# A minibinder for a Sphingomonas PqqD family protein

The target was a PqqD family protein from an unclassified Sphingomonas, possibly a single domain of it, and the binder had 82 residues.

Target sequence: MPPETLTPTHRVSHGQQLLTAAAGAEVLMLSIDHSVYCGLDEIASDVWARLAQPMTIAELCDSMCMDYSGERDQILADLIELLTELRAHGIIDVV

Starting design: EEGKSFSLEELIQIFLLIVLGFRFKEFPLNSKEYKELKSKSGGKNEKIIKEVKKSLEEFRKSRKSSSFSSSSGKRAFFVPIP

Here is the predicted structure of the unmutated complex.
């Protein structure tokens, strides 16, 4: 059911059944459906905030490139790595 | 046995205690709410809280760069509940 690998054309959104709370620059979460506590650092919290509206990974990457330094291909690779981990724990969904 | 260590209500209580602990910079270990949860859970809440606290502290200690392309550190941590 899930794709083998996330790609830039996949559209992602917030997962379901999450409780969230800010803790300094980080966000703390409980995924009820996955029975896991999660924490996001400042950058991952920013990614999470940008996904308040669903978008493709390519769109998200372009948005991040406007505010963060680095090569686009490297940012995209790091973003996909993060999103893959978040999806595995139900923090985001592919829509 | 059900195979779960905590009810949904207990999970939410633990989450709220974690949030309170980080917002006040120190977990309120003397609070009535903490002591009641520790008693009901047989101390399992303490293990989860310590692991989340450790993971977040490691985040804050290792955070050195505003560059997204830096992949030397993790951007998220996960503490699964049995």
């Amino acid at each position: 059911m899930p794709p083998e690998t996330l790609t830039p054309t996949h559209r992602v959104s917030h997962g379901q059944q999450l409780l969230t709370a800010a803790a300094g620059a980080e966000v703390l979460m409980l995924s009820i459906d996955h029975s896991v506590y999660c924490g996001l650092d400042e950058i991952a919290s920013d990614v999470w905030a940008r996904l308040a509206q669903p978008m493709t990974i390519a769109e998200l990457c372009d948005s991040m490139c406007m505010d963060y330094s680095g090569e686009r291909d490297q940012i995209l690779a790091d973003l996909i790595e993060l999103l893959t981990e978040l999806r595995a724990h139900g923090i985001i969904d592919v829509v | 046995e059900e195979g779960k260590s905590f009810s949904l209500e207990e999970l939410i209580q633990i989450f709220l205690l974690i949030v309170l602990g980080f917002r006040f910079k120190e977990f309120p270990l003397n609070s009535k709410e903490y002591k009641e949860l520790k008693s009901k859970s047989g101390g399992k809440n303490e293990k989860i809280i310590k692991e989340v606290k450790k993971s977040l502290e490691e985040f804050r200690k290792s955070r050195k760069s505003s560059s997204f392309s830096s992949s030397s550190g993790k951007r998220a941590f996960f503490v699964p509940i049995p």

The binder's first helix lay across the target's strands, with Phe15 resting on a patch that included target Leu19, Ala21, Leu28, Leu30 and Tyr37. A short binder strand paired through its backbone with target Tyr37 and Gly39. Binder Phe68 and Phe78 reached the target's helices, while Arg60 and Arg75 formed salt bridges with target Glu26 and Asp41.

All structures and binding effects described here were computed, and none were measured. Each candidate was made from the best design so far and compared with it.

## The paired strand and flanking loops

The first candidate combined S71K and F77H. Binder Ser71 had no steady contact, whereas Phe77 lay against target Cys38 and Gly39, bonding to the latter's backbone. The pair was predicted to impair binding greatly. No reliable pose emerged; a smaller, more polar ring may have suited the strand poorly, but the lysine could also have contributed.

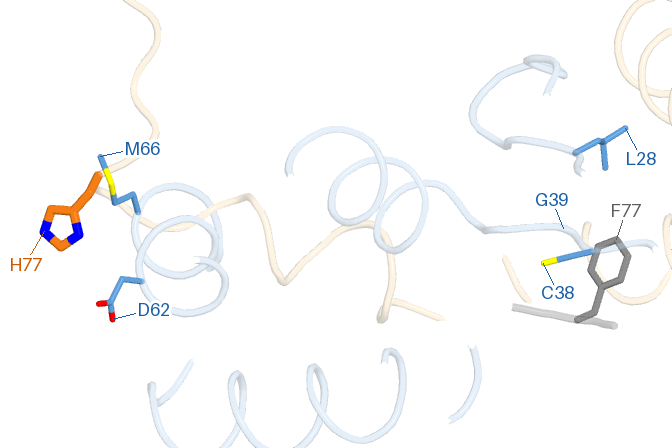
F77H, overlaid on the earlier design's pose near target Leu28, Cys38 and Gly39, with the old side chain gray, the new one orange and target residues blue. In every panel, a dashed line is a polar contact in that particular model; the description keeps to bonds found in a majority of the models.

R63M, F68W and I81T came next. Binder Arg63 grazed target Glu26 and Glu42, Phe68 nestled among target Ile43, Val47, Met64 and Ile75, and Ile81 touched target Ser35 through Tyr37. This candidate ranked lower. Met63 made no steady contact, Trp68 hydrogen-bonded to target Asp78 but lost Val47, and Thr81 added a bond to Ser35 but lost Val36. The new polar contacts may not have repaid the lost nonpolar ones.

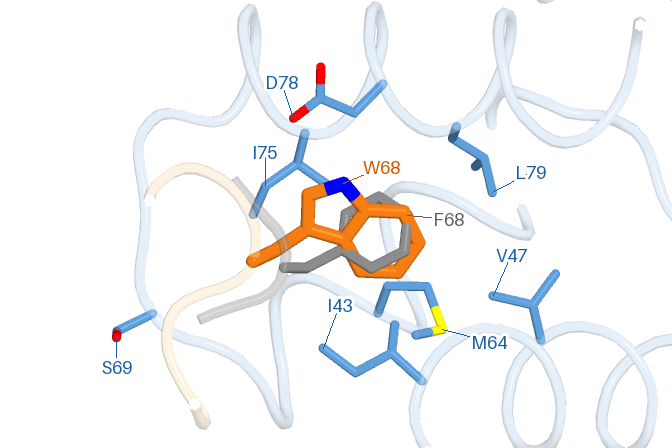
F68W among target Ile43, Val47, Met64, Ile75 and Asp78.

## The helices and strand over the target's sheet

L8R changed a first-helix leucine that leaned on target Ile32. It was predicted to improve binding and was carried forward. Arginine kept that contact, while binder Leu11 gained packing against target Tyr37 and Ile12 against Ile32. Its long stem could plausibly cover Ile32 while leaving the charge in water.

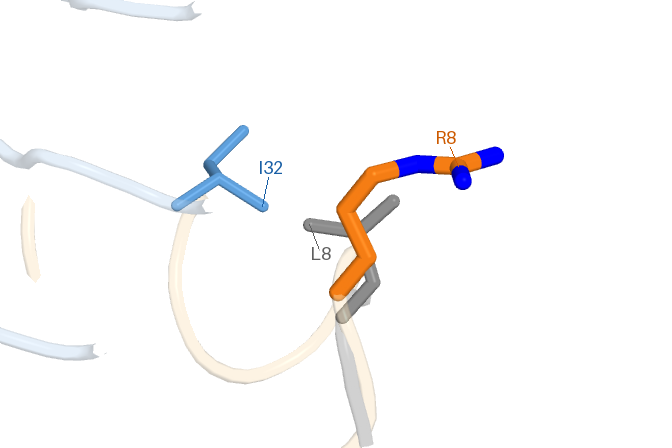
L8R beside target Ile32.

I18L and L56R altered binder Ile18, which touched target Tyr37, and third-helix Leu56, which touched target Glu26 and Leu28. The ranking was essentially unchanged, and neither was kept. Leu18 still met Tyr37, and Arg56 traded its predecessor's packing for a salt bridge with Glu26. Binder Arg60 lost its bond to the target Ala23 backbone, so gains and losses may have cancelled.

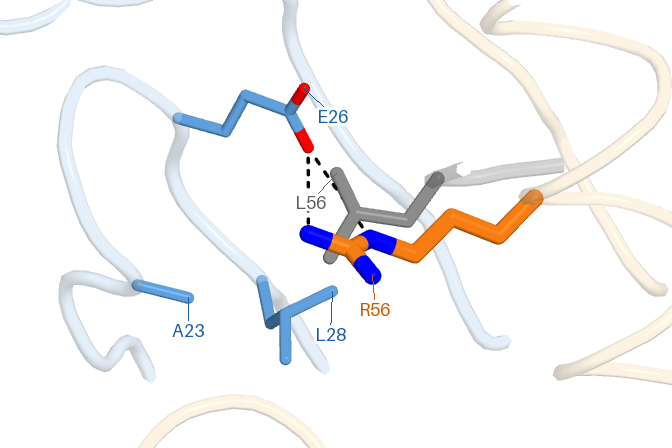
L56R near target Ala23, Glu26 and Leu28.

F77Y alone added a hydroxyl to the binder ring lying over target Cys38 and Gly39. It came out behind in the prediction. The tyrosine held on to Gly39 but lost Cys38, and the binder's helices shed contacts with target Ile32, Glu26 and Ala23. In this setting the hydroxyl found no target partner to offset those losses.

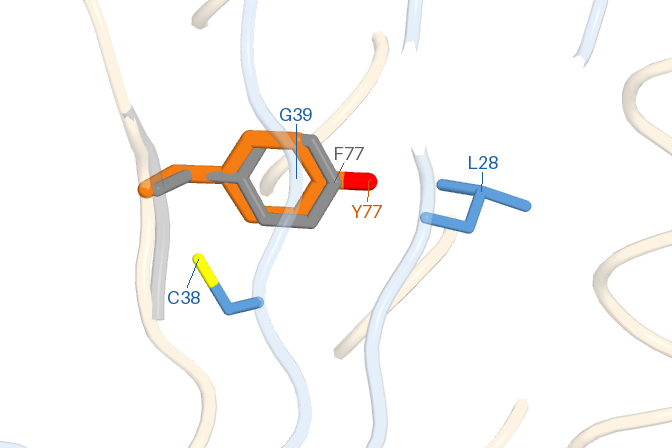
F77Y near target Leu28, Cys38 and Gly39.

F77Y was then paired with F22T, at a binder phenylalanine that only brushed target Ala23 and Leu28. Together they ranked far lower. Thr22 touched Leu28 and Tyr77 now hydrogen-bonded to target Tyr37, but binder Leu11 and Ile48 lost their packing on that residue. The new bond was apparently not enough by itself.

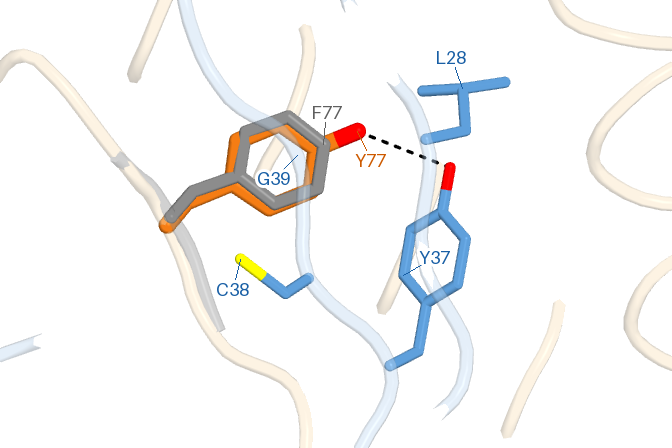
F77Y with target Leu28, Tyr37, Cys38 and Gly39.

I18Y and I81A changed two binder isoleucines that touched target Tyr37, with Ile81 also pairing with the target Ser35 backbone. The prediction was a sharply destabilized complex. The binder could not be placed with certainty, so crowding at position 18 and lost packing at 81 both remained possible causes.

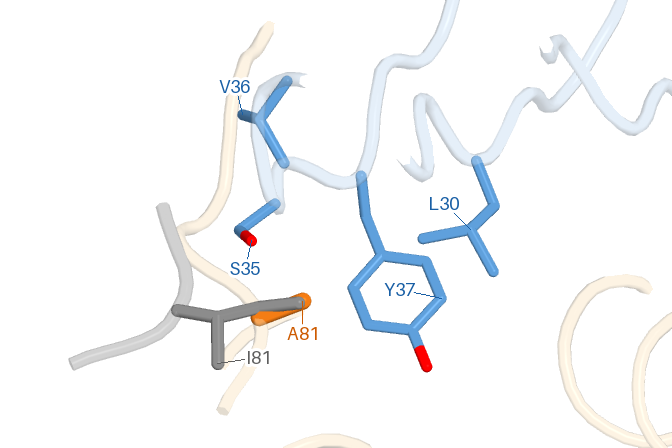
I81A near target Leu30, Ser35, Val36 and Tyr37.

F22Y and F59Y added hydroxyls to binder Phe22, near target Ala23 and Leu28, and Phe59, which lay against target Glu26, Leu40 and Asp41. This candidate fell behind in the prediction. Tyr22 hydrogen-bonded to Glu26 and Tyr59 to the Asp41 backbone, but Tyr59 lost Glu26 and Leu40, and other helix contacts disappeared. Satisfying the hydroxyls may have displaced the helices.

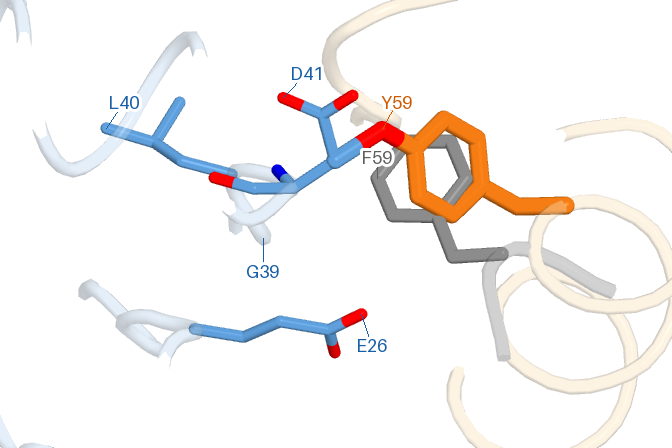
F59Y near target Glu26, Leu40 and Asp41.

The next candidate combined L56R, F77Y and P80N. Binder Leu56 touched target Glu26 and Leu28, Phe77 covered target Cys38 and Gly39, and Pro80 skimmed target Ser35 and Val36. The combination was predicted to stabilize the complex, and all three were retained.

Arg56 formed a salt bridge with Glu26, Tyr77 bonded to and lay against target Tyr37, and Asn80 remained peripheral. Binder Arg63, Val79 and Ile81 gained contacts with target Asp41, Tyr37 and Leu30 respectively, although Leu11 lost Tyr37. Removing proline may have let the strand settle differently, which would explain why the other two mutations fared better here, but P80N was never tested alone.

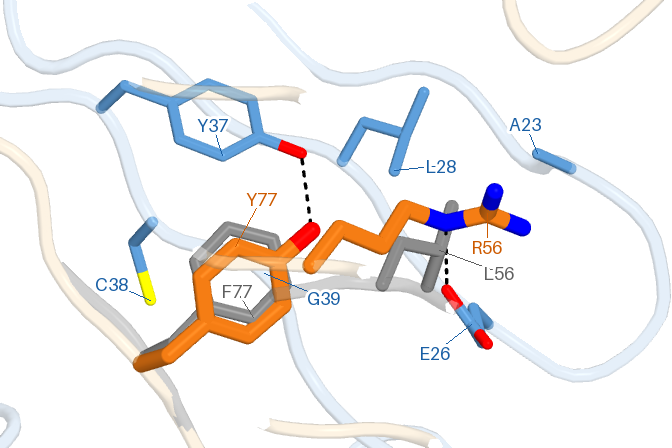
F77Y and L56R with target Glu26, Leu28, Tyr37 and Gly39.

## Loops, outer positions and the central patch

F24I changed a binder loop residue with no lasting target contact. It ranked lower. Isoleucine made no contact either, and binder Ile81 lost target Leu30. The local contacts did not explain the result.

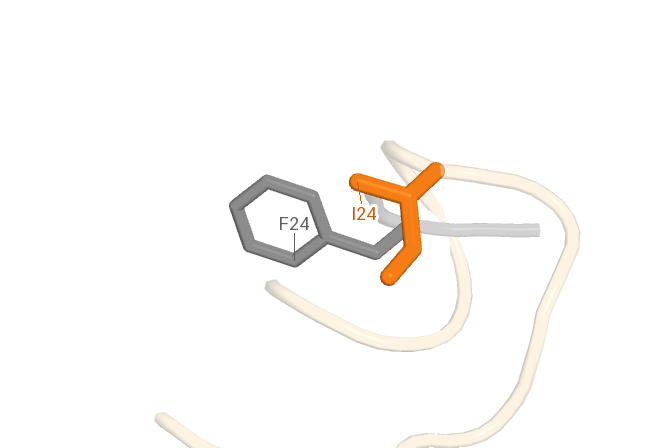
F24I, with no target residue close enough to be drawn.

F68S and A76D were tried together. Binder Phe68 sat among target Ile43, Met64, Ile75 and Leu79, while Ala76 lightly touched target Leu40, Leu82 and Leu86. A severe loss of binding was predicted, with no dependable pose. Removing a large nonpolar anchor and placing a charge beside leucines were both plausible causes.

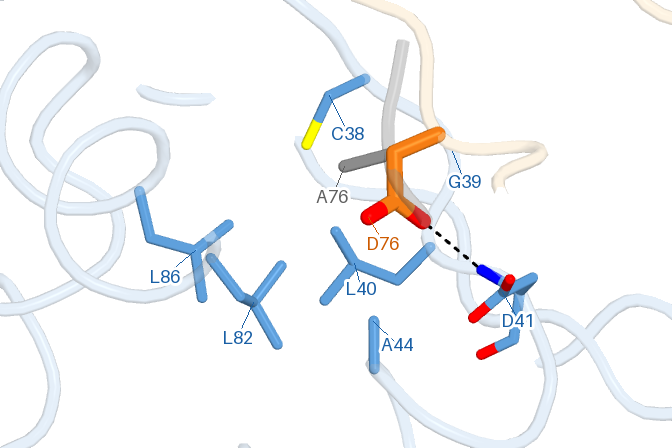
A76D near target Leu40, Asp41, Leu82 and Leu86.

F15M and Y77F changed the binder ring spanning the target's central patch and the tyrosine bonded to target Tyr37. The candidate came out far behind in the prediction. Met15 retained most of the patch and reached Tyr37 but lost target Ala21; Phe77 lost Tyr37, as did binder Val79. A flexible methionine may have covered the patch less well than a flat ring, though its effect could not be separated from the reversion.

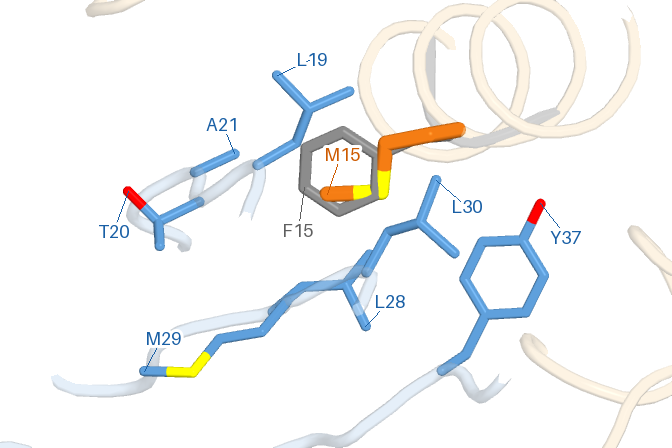
F15M over target Leu19, Ala21, Leu28, Leu30 and Tyr37.

Q13E and S55A changed binder helix positions that had no steady contact with the target. The pair ranked higher and joined the best design so far. Neither new residue engaged the target, though binder Lys74 gained packing against target Glu85. Alanine favors helices more than serine does, so an effect on the binder's fold was possible, but the contacts gave no clear explanation.

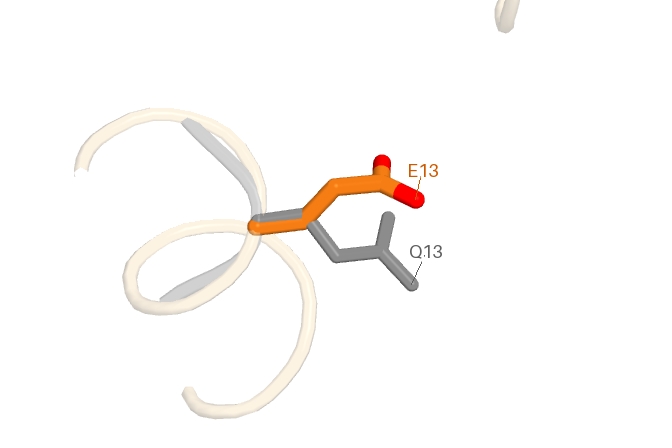
Q13E, with no target residue within drawing range.

F22T and I81L followed, with binder Phe22 resting on target Leu28, and Ile81 touching target Leu30 and pairing with Ser35. These were predicted to improve binding, and both were carried forward. Thr22 still reached Leu28, while Leu81 kept the earlier contacts and added packing against Ser35. Leucine may have fitted this edge better. F22T had also appeared in a much poorer candidate, so its own contribution was uncertain.

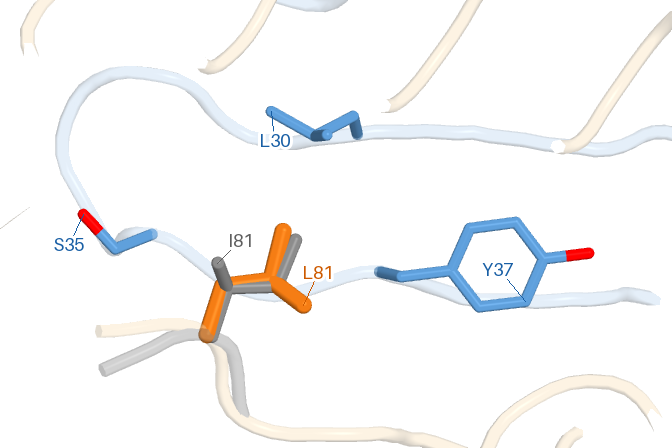
I81L beside target Leu30, Ser35 and Tyr37.

## The polar rim and the first helix

G43E, K74R and P82N altered three binder loop residues. Gly43 had no steady contact, Lys74 formed a salt bridge with target Glu85, and Pro82 grazed target Ser35. The set ranked lower. Arg74 preserved the bridge, Asn82 hydrogen-bonded to Ser35, and Glu43 stayed clear of the target. These contacts did not account for the decline.

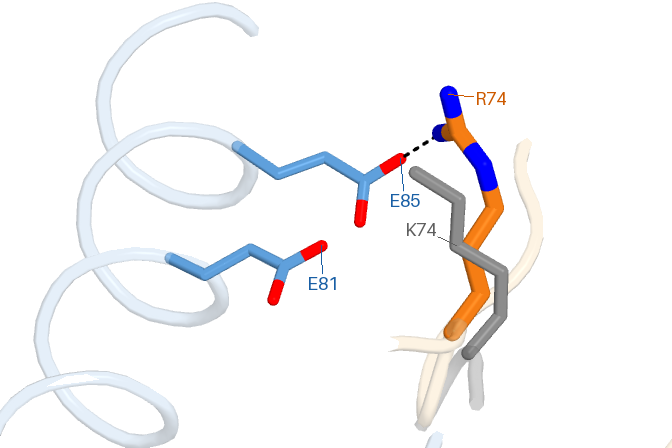
K74R near target Glu81 and Glu85.

R8N and S69N changed binder Arg8, which by now bonded to target Gln17 as well as touching Ile32, and Ser69, which brushed target Gln74 and Asp78. Predicted binding was greatly impaired. Asn8 kept Ile32 but lost Gln17, and Asn69 made only glancing contacts. Asparagine was probably too short to replace arginine, although S69N may have shared the cost.

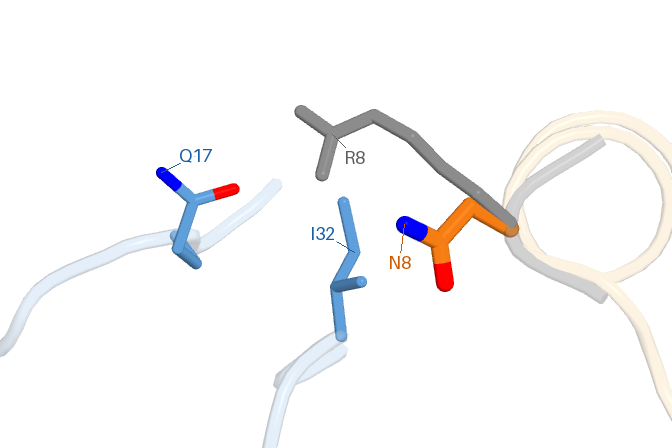
R8N near target Gln17 and Ile32.

R63V shortened a binder loop residue lying against target Asp41. It was predicted to destabilize the complex. Valine scarcely reached Asp41, suggesting that this acidic rim preferred a long, positive side chain.

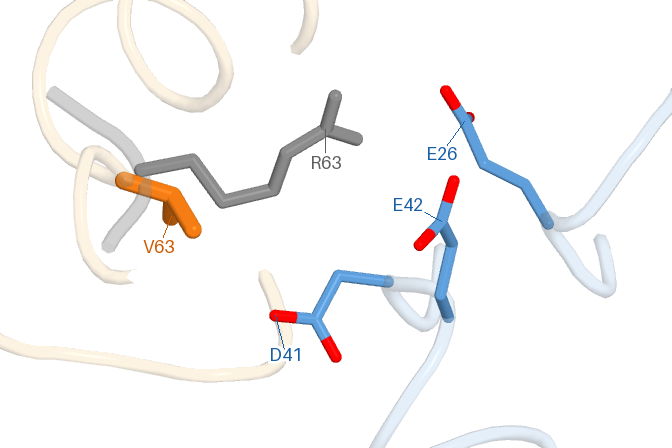
R63V near target Glu26, Asp41 and Glu42.

E46K reversed a binder charge with no steady target contact, and K74R again replaced the lysine bridging to target Glu85. The prediction put this candidate behind. Lys46 stayed out of contact and the bridge survived, leaving no evident cause. Both candidates containing K74R had ranked lower, but neither isolated it.

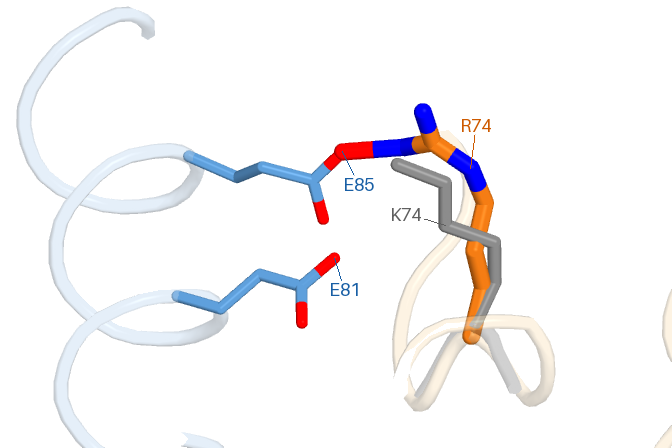
K74R alongside target Glu81 and Glu85.

V19L enlarged the first-helix valine that rested on target Ala21. It ranked far lower. Leucine also reached target Leu28, but binder Arg23 lost both its bond to the target Ala22 backbone and its contact with Ala23. The extra bulk probably pushed this end of the helix out of place.

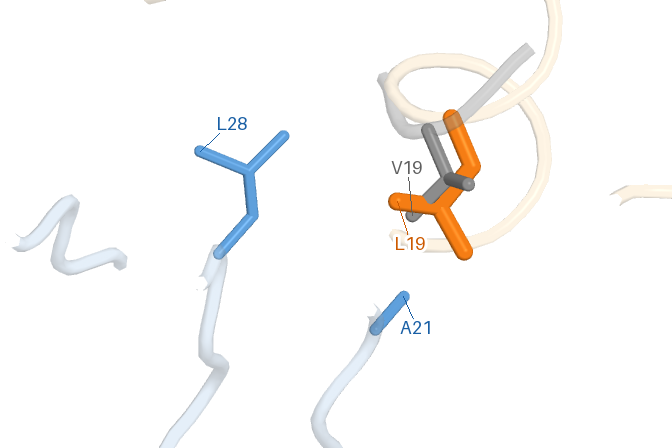
V19L against target Ala21 and Leu28.

## The resulting complex

The best design overall carried L8R, Q13E, F22T, S55A, L56R, F77Y, P80N and I81L. It ranked far higher than the starting design, and its interface was predicted with confidence.

Final design: EEGKSFSREELIEIFLLIVLGTRFKEFPLNSKEYKELKSKSGGKNEKIIKEVKKAREEFRKSRKSSSFSSSSGKRAYFVNLP

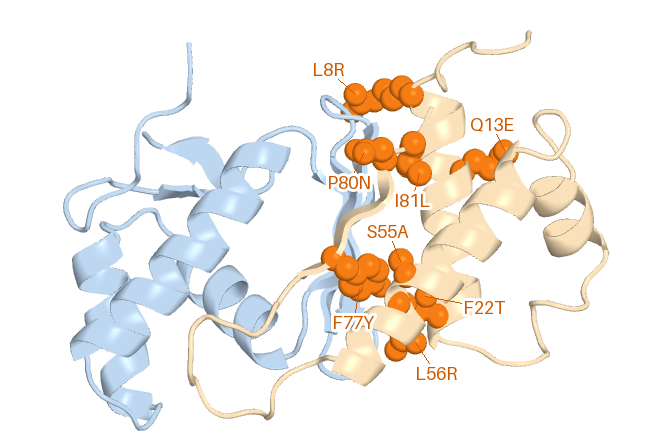
The final complex, with the target pale blue, the binder pale orange and side chains that differ from the start shown as orange spheres.

## What this target wants from a binder

The predictions favored a helix laid closely over the target's nonpolar sheet, with binder Phe15 at the center and a compact valine at position 19 against target Ala21. Binder Phe68 and Phe78 supplied aromatic packing against the target's helices, though position 78 was never varied. Binder positions 77, 79 and 81 paired through their backbones with target Gly39, Tyr37 and Ser35. Leucine suited position 81, while tyrosine at 77 was favored only once it arrived with Arg56 and Asn80.

Around the rim, the predictions favored long, positive binder side chains: Arg8 by target Gln17 and Ile32, Arg56 and Arg60 by Glu26, Arg63 and Arg75 by Asp41, and Lys74 by Glu85.

Single mutations argued against enlarging binder Val19, shortening Arg63 or replacing Phe24 with isoleucine. Combined mutations suggested, less firmly, avoiding replacement of Phe15 or Phe68, a charge at 76, and short side chains at 8 or 81. New hydrogen bonds that came at the expense of existing packing were usually a poor trade in the predictions.